Researcher: A phenylalanine on a helix, followed by two lysines, marks the site on our target, a dinitrogenase iron-molybdenum cofactor biosynthesis protein from Synergistota. The binder is a nanobody, numbered sequentially along its chain.

Target sequence: MKIAIASEGQTLESPVAERFGRCPFFLIVEEEGTLLEAISNDATKASHGAGGMAVQTIAAHGVSALIAPRLGPNATMALKASGIRAFESSGQSCKEALEDFKKGSLKEIPLN

Starting nanobody: EVQLVESGGGLVQAGGSLRLSCVASGIIISDSAMAWYRQPPGNERDWVATIFDDFIAYADSVKGRFTVSRDNAKNTLYLQMNSLEPEDTATYYCWDARNKIWGQGTLVTVSS

Folding the sequences together gives this model.
Amino acid sequence: MKIAIASEGQTLESPVAERFGRCPFFLIVEEEGTLLEAISNDATKASHGAGGMAVQTIAAHGVSALIAPRLGPNATMALKASGIRAFESSGQSCKEALEDFKKGSLKEIPLN
Amino acid sequence: EVQLVESGGGLVQAGGSLRLSCVASGIIISDSAMAWYRQPPGNERDWVATIFDDFIAYADSVKGRFTVSRDNAKNTLYLQMNSLEPEDTATYYCWDARNKIWGQGTLVTVSS
């Protein structure tokens, strides 16, 4: 299973991003905690539709789960359509968020 | 109106096995990230295992001895506990990460 983390930087020590759609990077990790790739988020430049573009980016990397802050309605719809489950994190490092994800202590975001 | 009810706890000798059940009502268990936690006497709750979709993770202290599983038709989460040790003595709780709901707990006592 691959997991995407919305990140302010390129390493697991980086903070989880403040916003999903315009976060600078997505960290692609394996469930064991190995960082596979830090990808730049082209949606940061979008005038609108950034949430949907961001989801297309992570879906193209074959992720099954997303760790992110609160999501907007466009991101929520795109995640549901892509079959990607979402878990809320903010105010911590990506490494800490990944550990909380493994423990089931992050709230799962409903994709209604 | 969401309820999680654990059962299957009891007294067992070291080296023995137990299977815990957590029956969910008011939710569909396959729609939530589910976890087992345990609270040893006089201590805080510790994470044991997490399951959702194909993702399964265990705490190091139980890896290889415990198995989490679910039966979607019965809306039930299971914890198979093998090779039990006295340090496994605790109240075991199931946890729904989506709804932030705890079960009432089931006591497991492992005697030497």
């Amino acid at each position: 299973m691959k997991i995407a983390i919305a990140s302010e930087g390129q390493t697991l020590e980086s903070p989880v991003a403040e916003r999903f759609g315009r976060c600078p990077f997505f960290l692609i990790v394996e469930e064991e905690g190995t960082l596979l790739e830090a990808i730049s988020n082209d949606a940061t430049k979008a005038s609108h539709g950034a949430g949907g573009m961001a989801v297309q980016t992570i879906a193209a990397h074959g992720v099954s789960a997303l760790i992110a802050p609160r999501l907007g309605p466009n991101a929520t719809m795109a995640l549901k359509a892509s079959g990607i489950r979402a878990f809320e994190s903010s105010g911590q490092s990506c490494k800490e968020a990944l550990e909380d994800f493994k423990k089931g202590s992050l709230k799962e975001i409903p994709l209604n | 109106e969401v309820q999680l009810v654990e059962s299957g706890g009891g007294l067992v000798q070291a080296g023995g096995s137990l299977r815990l059940s957590c029956v969910a009502s008011g939710i569909i268990i396959s729609d939530s990230a589910m976890a087992w936690y345990r609270q040893p006497p006089g201590n805080e709750r510790d994470w044991v295992a997490t399951i959702f979709d194909d993702f399964i993770a265990y705490a190091d202290s139980v890896k290889g001895r415990f198995t989490v599983s679910r039966d979607n038709a019965k809306n039930t989460l299971y914890l198979q506990m093998n090779s039990l040790e006295p340090e496994d003595t605790a109240t075991y709780y199931c946890w729904d990460a989506r709804n932030k709901i705890w079960g009432q707990g089931t006591l497991v006592t492992v005697s030497s």

Modeller: That phenylalanine is the target's Phe101. Nearby lie Met1, a strand carrying Arg85 and Phe87, and the loop from Gly104 to Glu108. All structures and binding effects here are computed, not measured. Each variant is compared with the incumbent, the best design so far.

Researcher: The binder's Arg98, in CDR3, rests against target Glu108 and Pro110. Give me a call on Arg98Asp: keep, cut, or indifferent?

Modeller: Cut; predicted binding worsens. No reliable pose emerges, but a short acid probably loses arginine's reach and is repelled by Glu108.

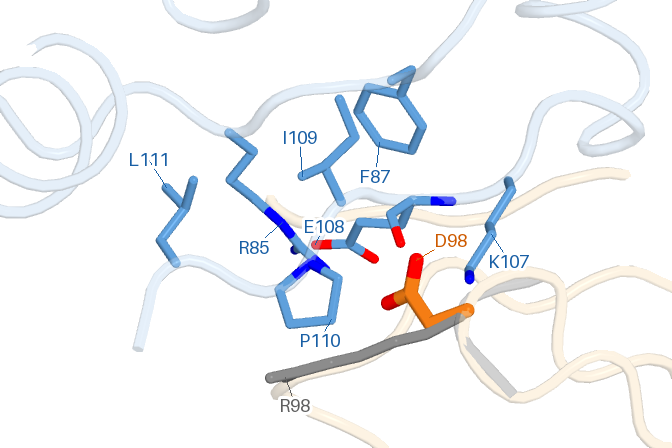
Arg98Asp overlaid on the incumbent's pose near target Glu108 and Pro110, with the old side chain gray, the new one orange and target residues blue. Here and below, any dashes link polar atoms that lie close in one sampled model; a bond that most other predictions lack is treated as absent in the text.

Researcher: Phe52, in CDR2, nestles among target Met1, Arg85, Phe87 and Phe101. Does Phe52Ile, together with Arg98Asn, damage the interface?

Modeller: Yes, binding is expected to suffer. The pose is uncertain and either mutation could be responsible, though isoleucine may cover that broad patch less well than a ring.

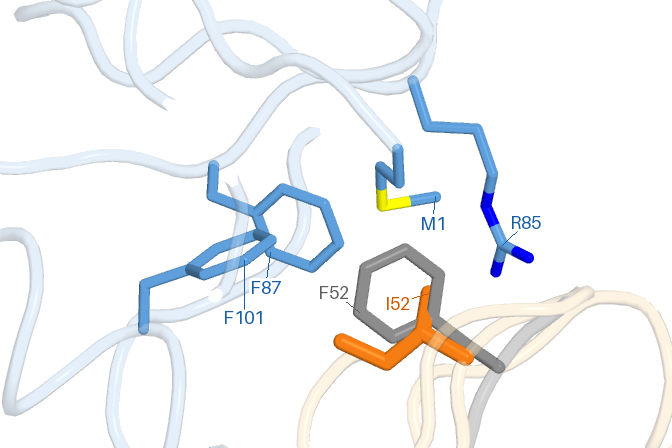
Phe52Ile overlaid on the incumbent's pose, among target Met1, Arg85, Phe87 and Phe101.

Researcher: Phe55, also in CDR2, contacts target Met1, Glu31, Phe101 and Lys102. Does Phe55Gln leave binding intact?

Modeller: No, it severely impairs predicted binding. There is no dependable pose, but a flexible polar chain presumably cannot replace a ring against Met1 and Phe101.

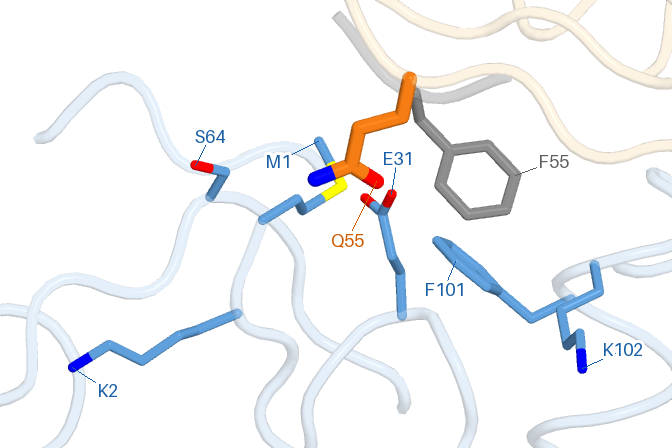
Phe55Gln overlaid on the incumbent's pose, near target Met1, Glu31, Phe101 and Lys102.

Researcher: If that same ring became tyrosine, Phe55Tyr, would the complex be more or less stable?

Modeller: More stable in the model, so this becomes the incumbent. Tyr55 keeps target Met1, Glu31 and Phe101 but leaves Lys102. Retaining the ring probably preserves the packing; the contacts do not explain the gain.

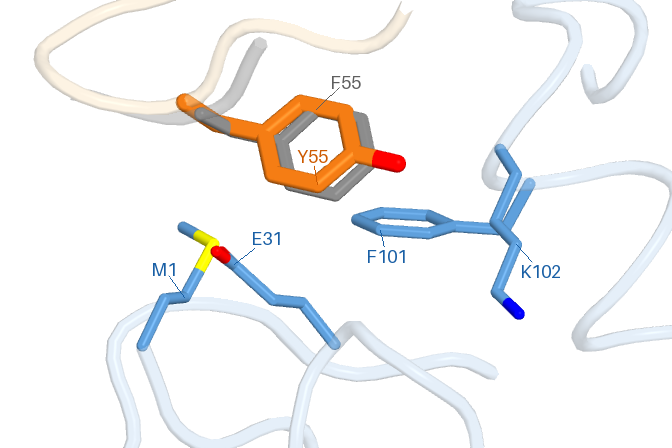
Phe55Tyr with target Met1, Glu31, Phe101 and Lys102.

Researcher: Asp53, in CDR2, forms a salt bridge with target Arg85, and Arg98 still meets Glu108 and Pro110. Is Asp53Gly with Arg98Tyr an improvement?

Modeller: No, it is a large predicted step backward, with no trustworthy pose. Glycine cannot make the salt bridge, a plausible cost, but the tyrosine may share the blame.

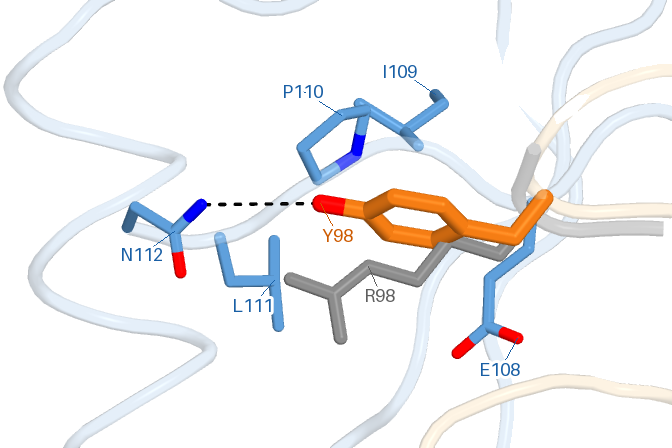
Arg98Tyr near target Glu108 and Pro110.

Researcher: Asp31, in CDR1, has a backbone hydrogen bond to target Arg85. What is your call on Asp31Leu?

Modeller: Cut; computed binding worsens. Leu31 keeps the same bond, so the contacts leave the decline unexplained.

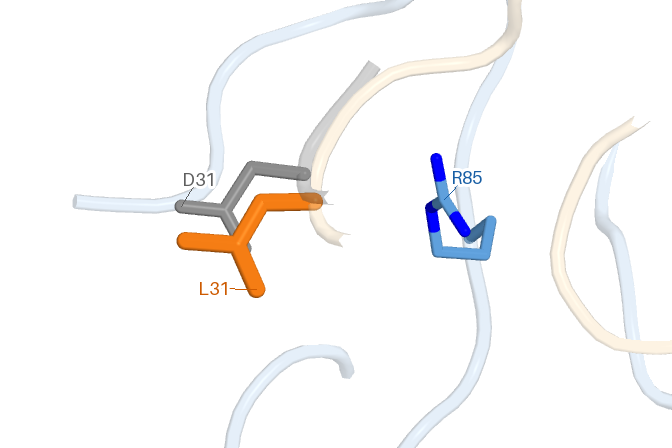
Asp31Leu beside target Arg85.

Researcher: In CDR3, Ala97 bonds backbone to backbone with target Glu108, and Lys100 lies against target Lys107. Do Ala97Asn and Lys100Arg harm the interface?

Modeller: No, they likely benefit binding greatly, and both are carried forward. Asn97 rests on target Gly104 and hydrogen-bonds to the Leu106 backbone, while Arg100 bonds to the Ser105 backbone. Binder Tyr55 regains Lys102, though binder Ala33 lets go of Phe87 and Glu108, and Trp47 loses its bond to Lys103. Both new side chains seem to suit the loop's exposed backbone, but their shares cannot be separated.

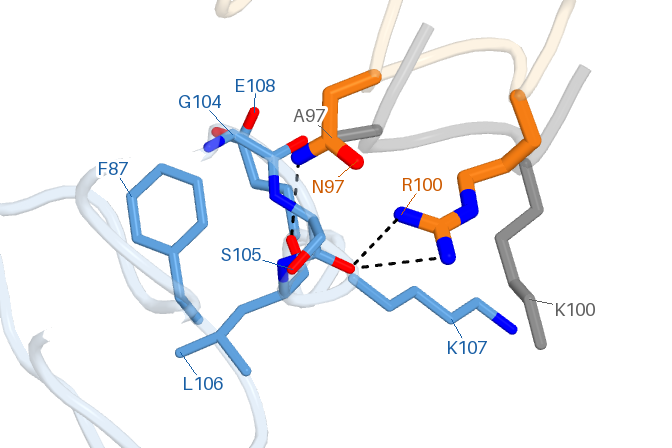
Ala97Asn and Lys100Arg along the target loop from Gly104 to Glu108.

Researcher: Ala33, in CDR1, now only grazes target Arg85. Does binding survive Ala33Asp?

Modeller: No, predicted binding falls sharply. Asp33 merely brushes target Arg85, Phe87 and Gly104, although binder Asn97 adds a bond to the Gly104 backbone. The acid probably gives up water beside a nonpolar surface without gaining a salt bridge.

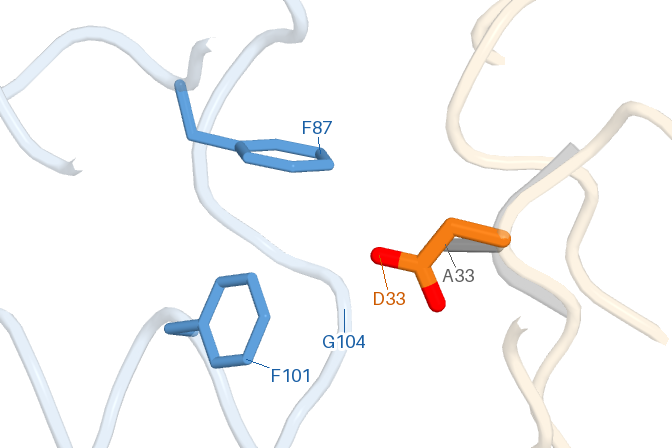
Ala33Asp near target Phe87, Phe101 and Gly104.

Researcher: Phe52 still occupies its patch around target Phe87 and Phe101, and Trp95, in CDR3, bonds to the target's Gly104 backbone. How stable is the complex with Phe52Leu and Trp95Leu?

Modeller: Far less stable, by prediction, and the pose is unresolved. Leucine offers neither a flat aromatic face nor tryptophan's hydrogen-bond donor, so either loss could matter.

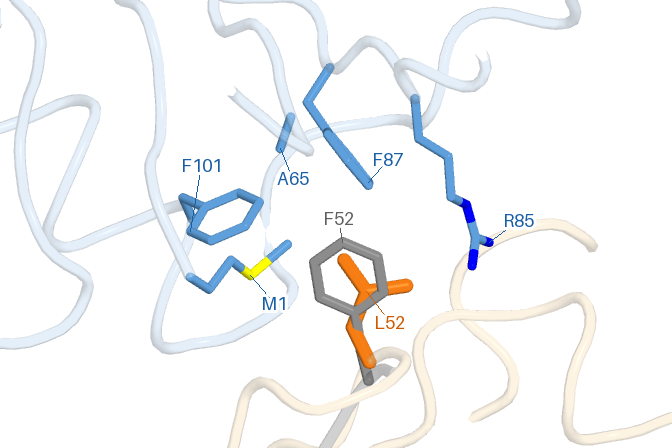
Phe52Leu among target Met1, Ala65, Arg85, Phe87 and Phe101.

Researcher: Ala57, in CDR2, scarcely reaches target Lys102. Does Ala57Phe improve on the incumbent?

Modeller: Yes, it is a predicted improvement and takes over. Phe57 settles against target Met1, Glu31, Phe101 and Lys102. Binder Tyr55 cedes the last three and hydrogen-bonds to target Ser64. Two rings probably cover this surface more fully than one.

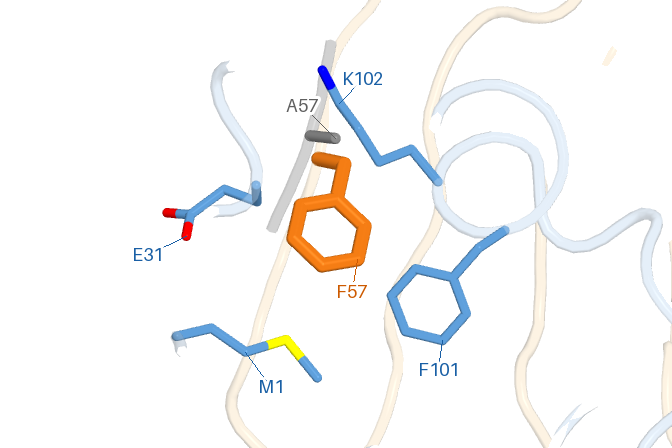
Ala57Phe with target Met1, Glu31, Phe101 and Lys102.

Researcher: Asn97 touches target Gly104 and bonds to the Leu106 backbone. Keep, cut or indifferent on Asn97Ser?

Modeller: Cut; modelled binding weakens. Ser97 stays on Gly104 but loses the Leu106 bond, and a new contact between binder Phe52 and target Ala65 does not compensate. Serine is probably too short to replace the amide.

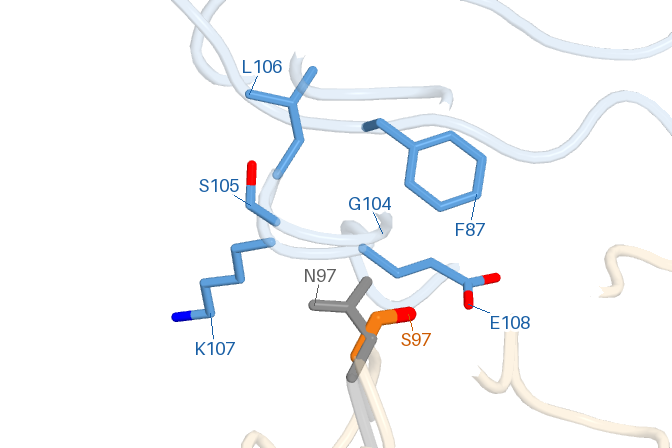
Asn97Ser near target Gly104, Leu106 and Glu108.

Researcher: Alongside Asn97 on that loop, Arg100 bonds to the target's Ser105 backbone and leans on Lys107. Would Asn97Lys with Arg100Lys damage the interface?

Modeller: Yes, binding likely suffers badly. Without a credible pose, I can only infer that lysines reproduce the amide and guanidinium hydrogen bonds poorly.

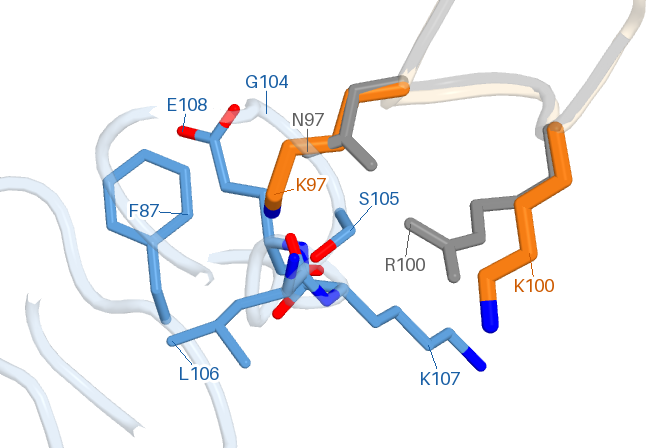
Asn97Lys and Arg100Lys overlaid on the incumbent's pose, along target Gly104 to Glu108.

Researcher: Phe57 covers target Met1, Glu31, Phe101 and Lys102, and Asn97 holds Gly104 and Leu106. Do Phe57Trp and Asn97Leu leave binding intact?

Modeller: No, they greatly impair computed binding. Trp57 keeps all four partners, while Leu97 keeps only Gly104. Binder Tyr55 loses its Ser64 bond, and Arg98 gains contact with target Glu108. Losing the Leu106 bond fits the serine result, but tryptophan's bulk may also count.

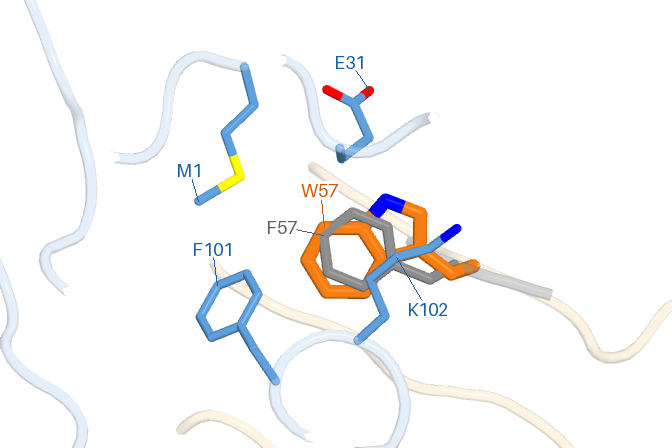
Phe57Trp with target Met1, Glu31, Phe101 and Lys102.

Researcher: With only Phe57Tyr among those four target residues, is the complex more or less stable?

Modeller: Less stable in the prediction. Tyr57 retains target Glu31, Phe101 and Lys102 but loses Met1. The hydroxyl may shift the ring away from that nonpolar partner.

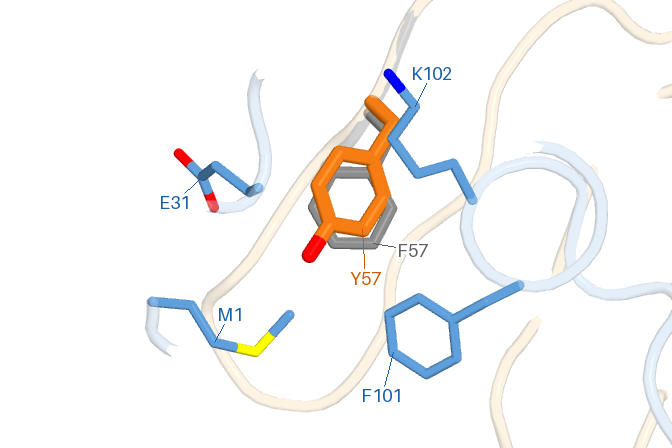
Phe57Tyr near target Met1, Glu31, Phe101 and Lys102.

Researcher: Ser32, in CDR1, hardly touches target Arg85, and Arg98 now sits close to that same positive charge. Is Ser32Tyr with Arg98Lys an improvement?

Modeller: No, it is a predicted step backward. Tyr32 still only skims Arg85, and Lys98 has no steady partner. Binder Asn97 trades its packing on target Gly104 for bonds to the Gly104 and Glu108 backbones. These contacts offer no clear cause.

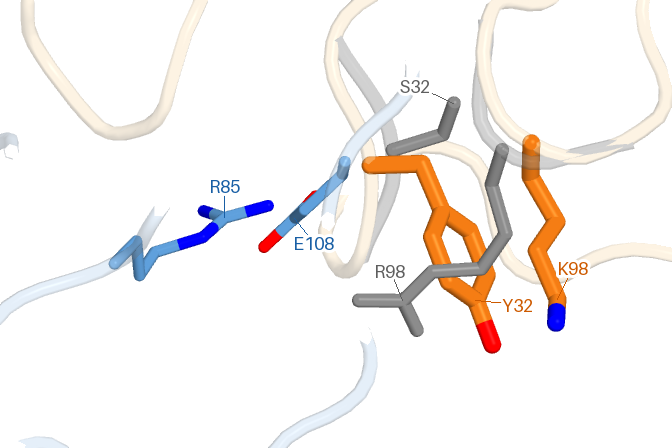
Ser32Tyr and Arg98Lys with target Arg85 and Glu108.

Researcher: Ser32 and Ala33 each make only glancing contact with target Arg85. Your call on Ser32Asp with Ala33Met?

Modeller: Keep; predicted binding improves, and both join the incumbent. Asp32 has no lasting contact, while Met33 lies across target Phe87, Phe101 and Gly104. Binder Phe52 gains Ala65, Tyr55 loses its Ser64 bond, and Asn97 stops packing on Gly104. Methionine plausibly fills a nonpolar gap that aspartate did not suit, though neither mutation is tested alone.

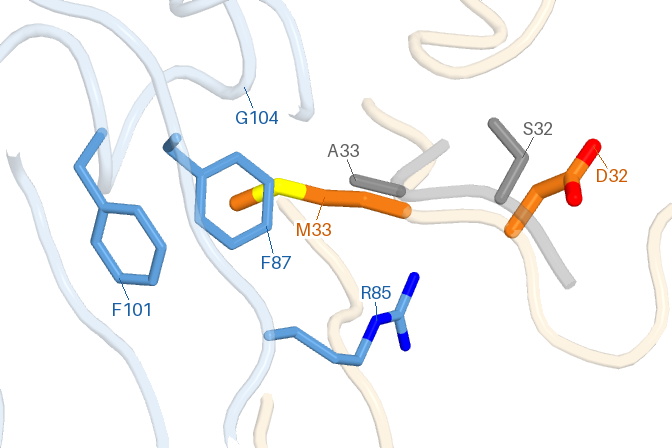
Ser32Asp and Ala33Met near target Arg85, Phe87, Phe101 and Gly104.

Researcher: Phe52 now contacts target Met1, Ala65, Arg85, Phe87 and Phe101, while Tyr55 rests on Met1 alone. Do Phe52Tyr and Tyr55Phe hurt the interface?

Modeller: No, binding likely holds, and the incumbent stays. Both rings keep their partners, and Tyr52 adds a bond to the target's Ser64 backbone. The rings may matter more than the hydroxyls here, or two effects may cancel.

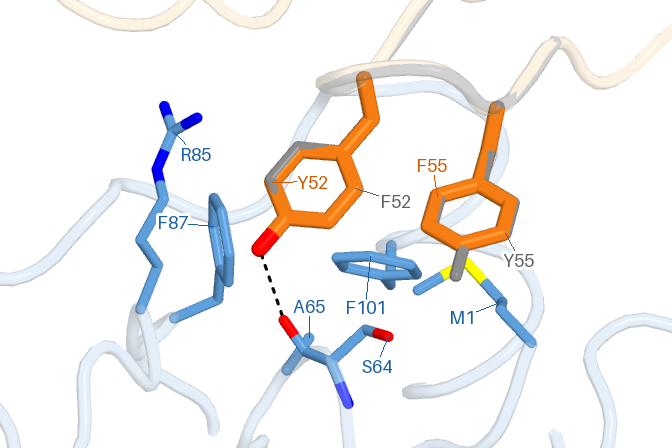
Phe52Tyr and Tyr55Phe with target Met1, Ser64, Ala65, Arg85, Phe87 and Phe101.

Researcher: Asp31 keeps its backbone bond to target Arg85, and Arg100 engages Ser105 and Lys107. Is binding intact with Asp31Trp and Arg100Gln?

Modeller: Yes, essentially untouched in the model, so neither is adopted. Trp31 preserves the backbone bond, and Gln100 keeps Lys107 but loses Ser105. Binder Asn97 adds bonds to the target's Gly104 and Glu108 backbones, perhaps making up the difference.

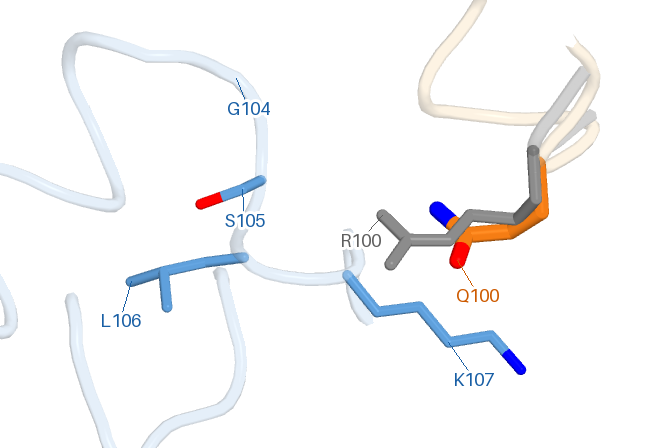
Arg100Gln beside target Gly104, Ser105, Leu106 and Lys107.

Researcher: Ala35, in CDR1, just reaches target Lys103. If Ala35Trp went in with Arg100Ser, replacing that partner of Ser105 and Lys107, would the complex be more or less stable?

Modeller: Much less stable, as computed. Trp35 bonds to the target's Lys102 and Lys103 backbones and presses on Lys103 and Gly104, while Ser100 has no steady contact. Binder Trp95 and Asn97 gain contacts with Gly104, and Arg98 a salt bridge with Glu108. However, binder Asp31 and Asp53 both release Arg85, and Met33 leaves Gly104. The bulky ring may lever the binder off Arg85, though the serine could also contribute.

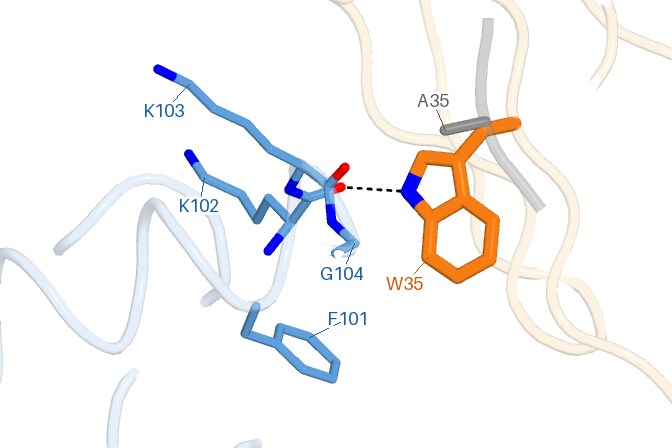
Ala35Trp near target Phe101, Lys102, Lys103 and Gly104.

Researcher: Which design comes out best overall?

Modeller: The one carrying Ser32Asp, Ala33Met, Phe55Tyr, Ala57Phe, Ala97Asn and Lys100Arg. It is predicted to bind far better than the start, with a confidently modelled interface.

Final nanobody: EVQLVESGGGLVQAGGSLRLSCVASGIIISDDMMAWYRQPPGNERDWVATIFDDYIFYADSVKGRFTVSRDNAKNTLYLQMNSLEPEDTATYYCWDNRNRIWGQGTLVTVSS

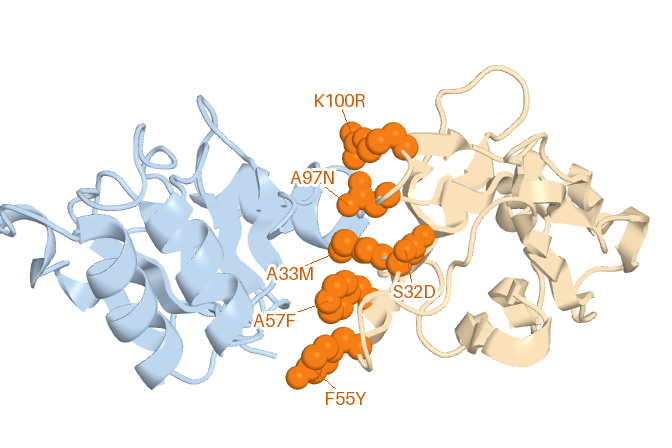
The whole final complex, with the target pale blue, the binder pale orange and side chains that differ from the start as orange spheres.

Researcher: What does this target want from a binder?

Modeller: The predictions favor nonpolar cover over the target's Met1, Phe87 and Phe101. In the binder, that means phenylalanine or tyrosine at 52 and 55, phenylalanine at 57, and probably methionine at 33.

Around that patch they favor hydrogen bonds to the target's backbone: binder Thr50 to Lys102, Tyr37 to Lys103, Trp95 to Gly104, Arg100 to Ser105 and especially Asn97 to Leu106. Glutamine at 100 is tolerated alongside Trp31. Binder Asp53 supplies a salt bridge to target Arg85. Every variant replacing Arg98 fares worse, although its final contacts do not show why.

The predictions disfavor aspartate at binder positions 33 and 98, leucine at 31, glutamine at 55, tyrosine at 57 and serine at 97. On the weaker evidence of paired mutations, they also argue against removing the ring at 52, losing the acid at 53 or crowding position 35.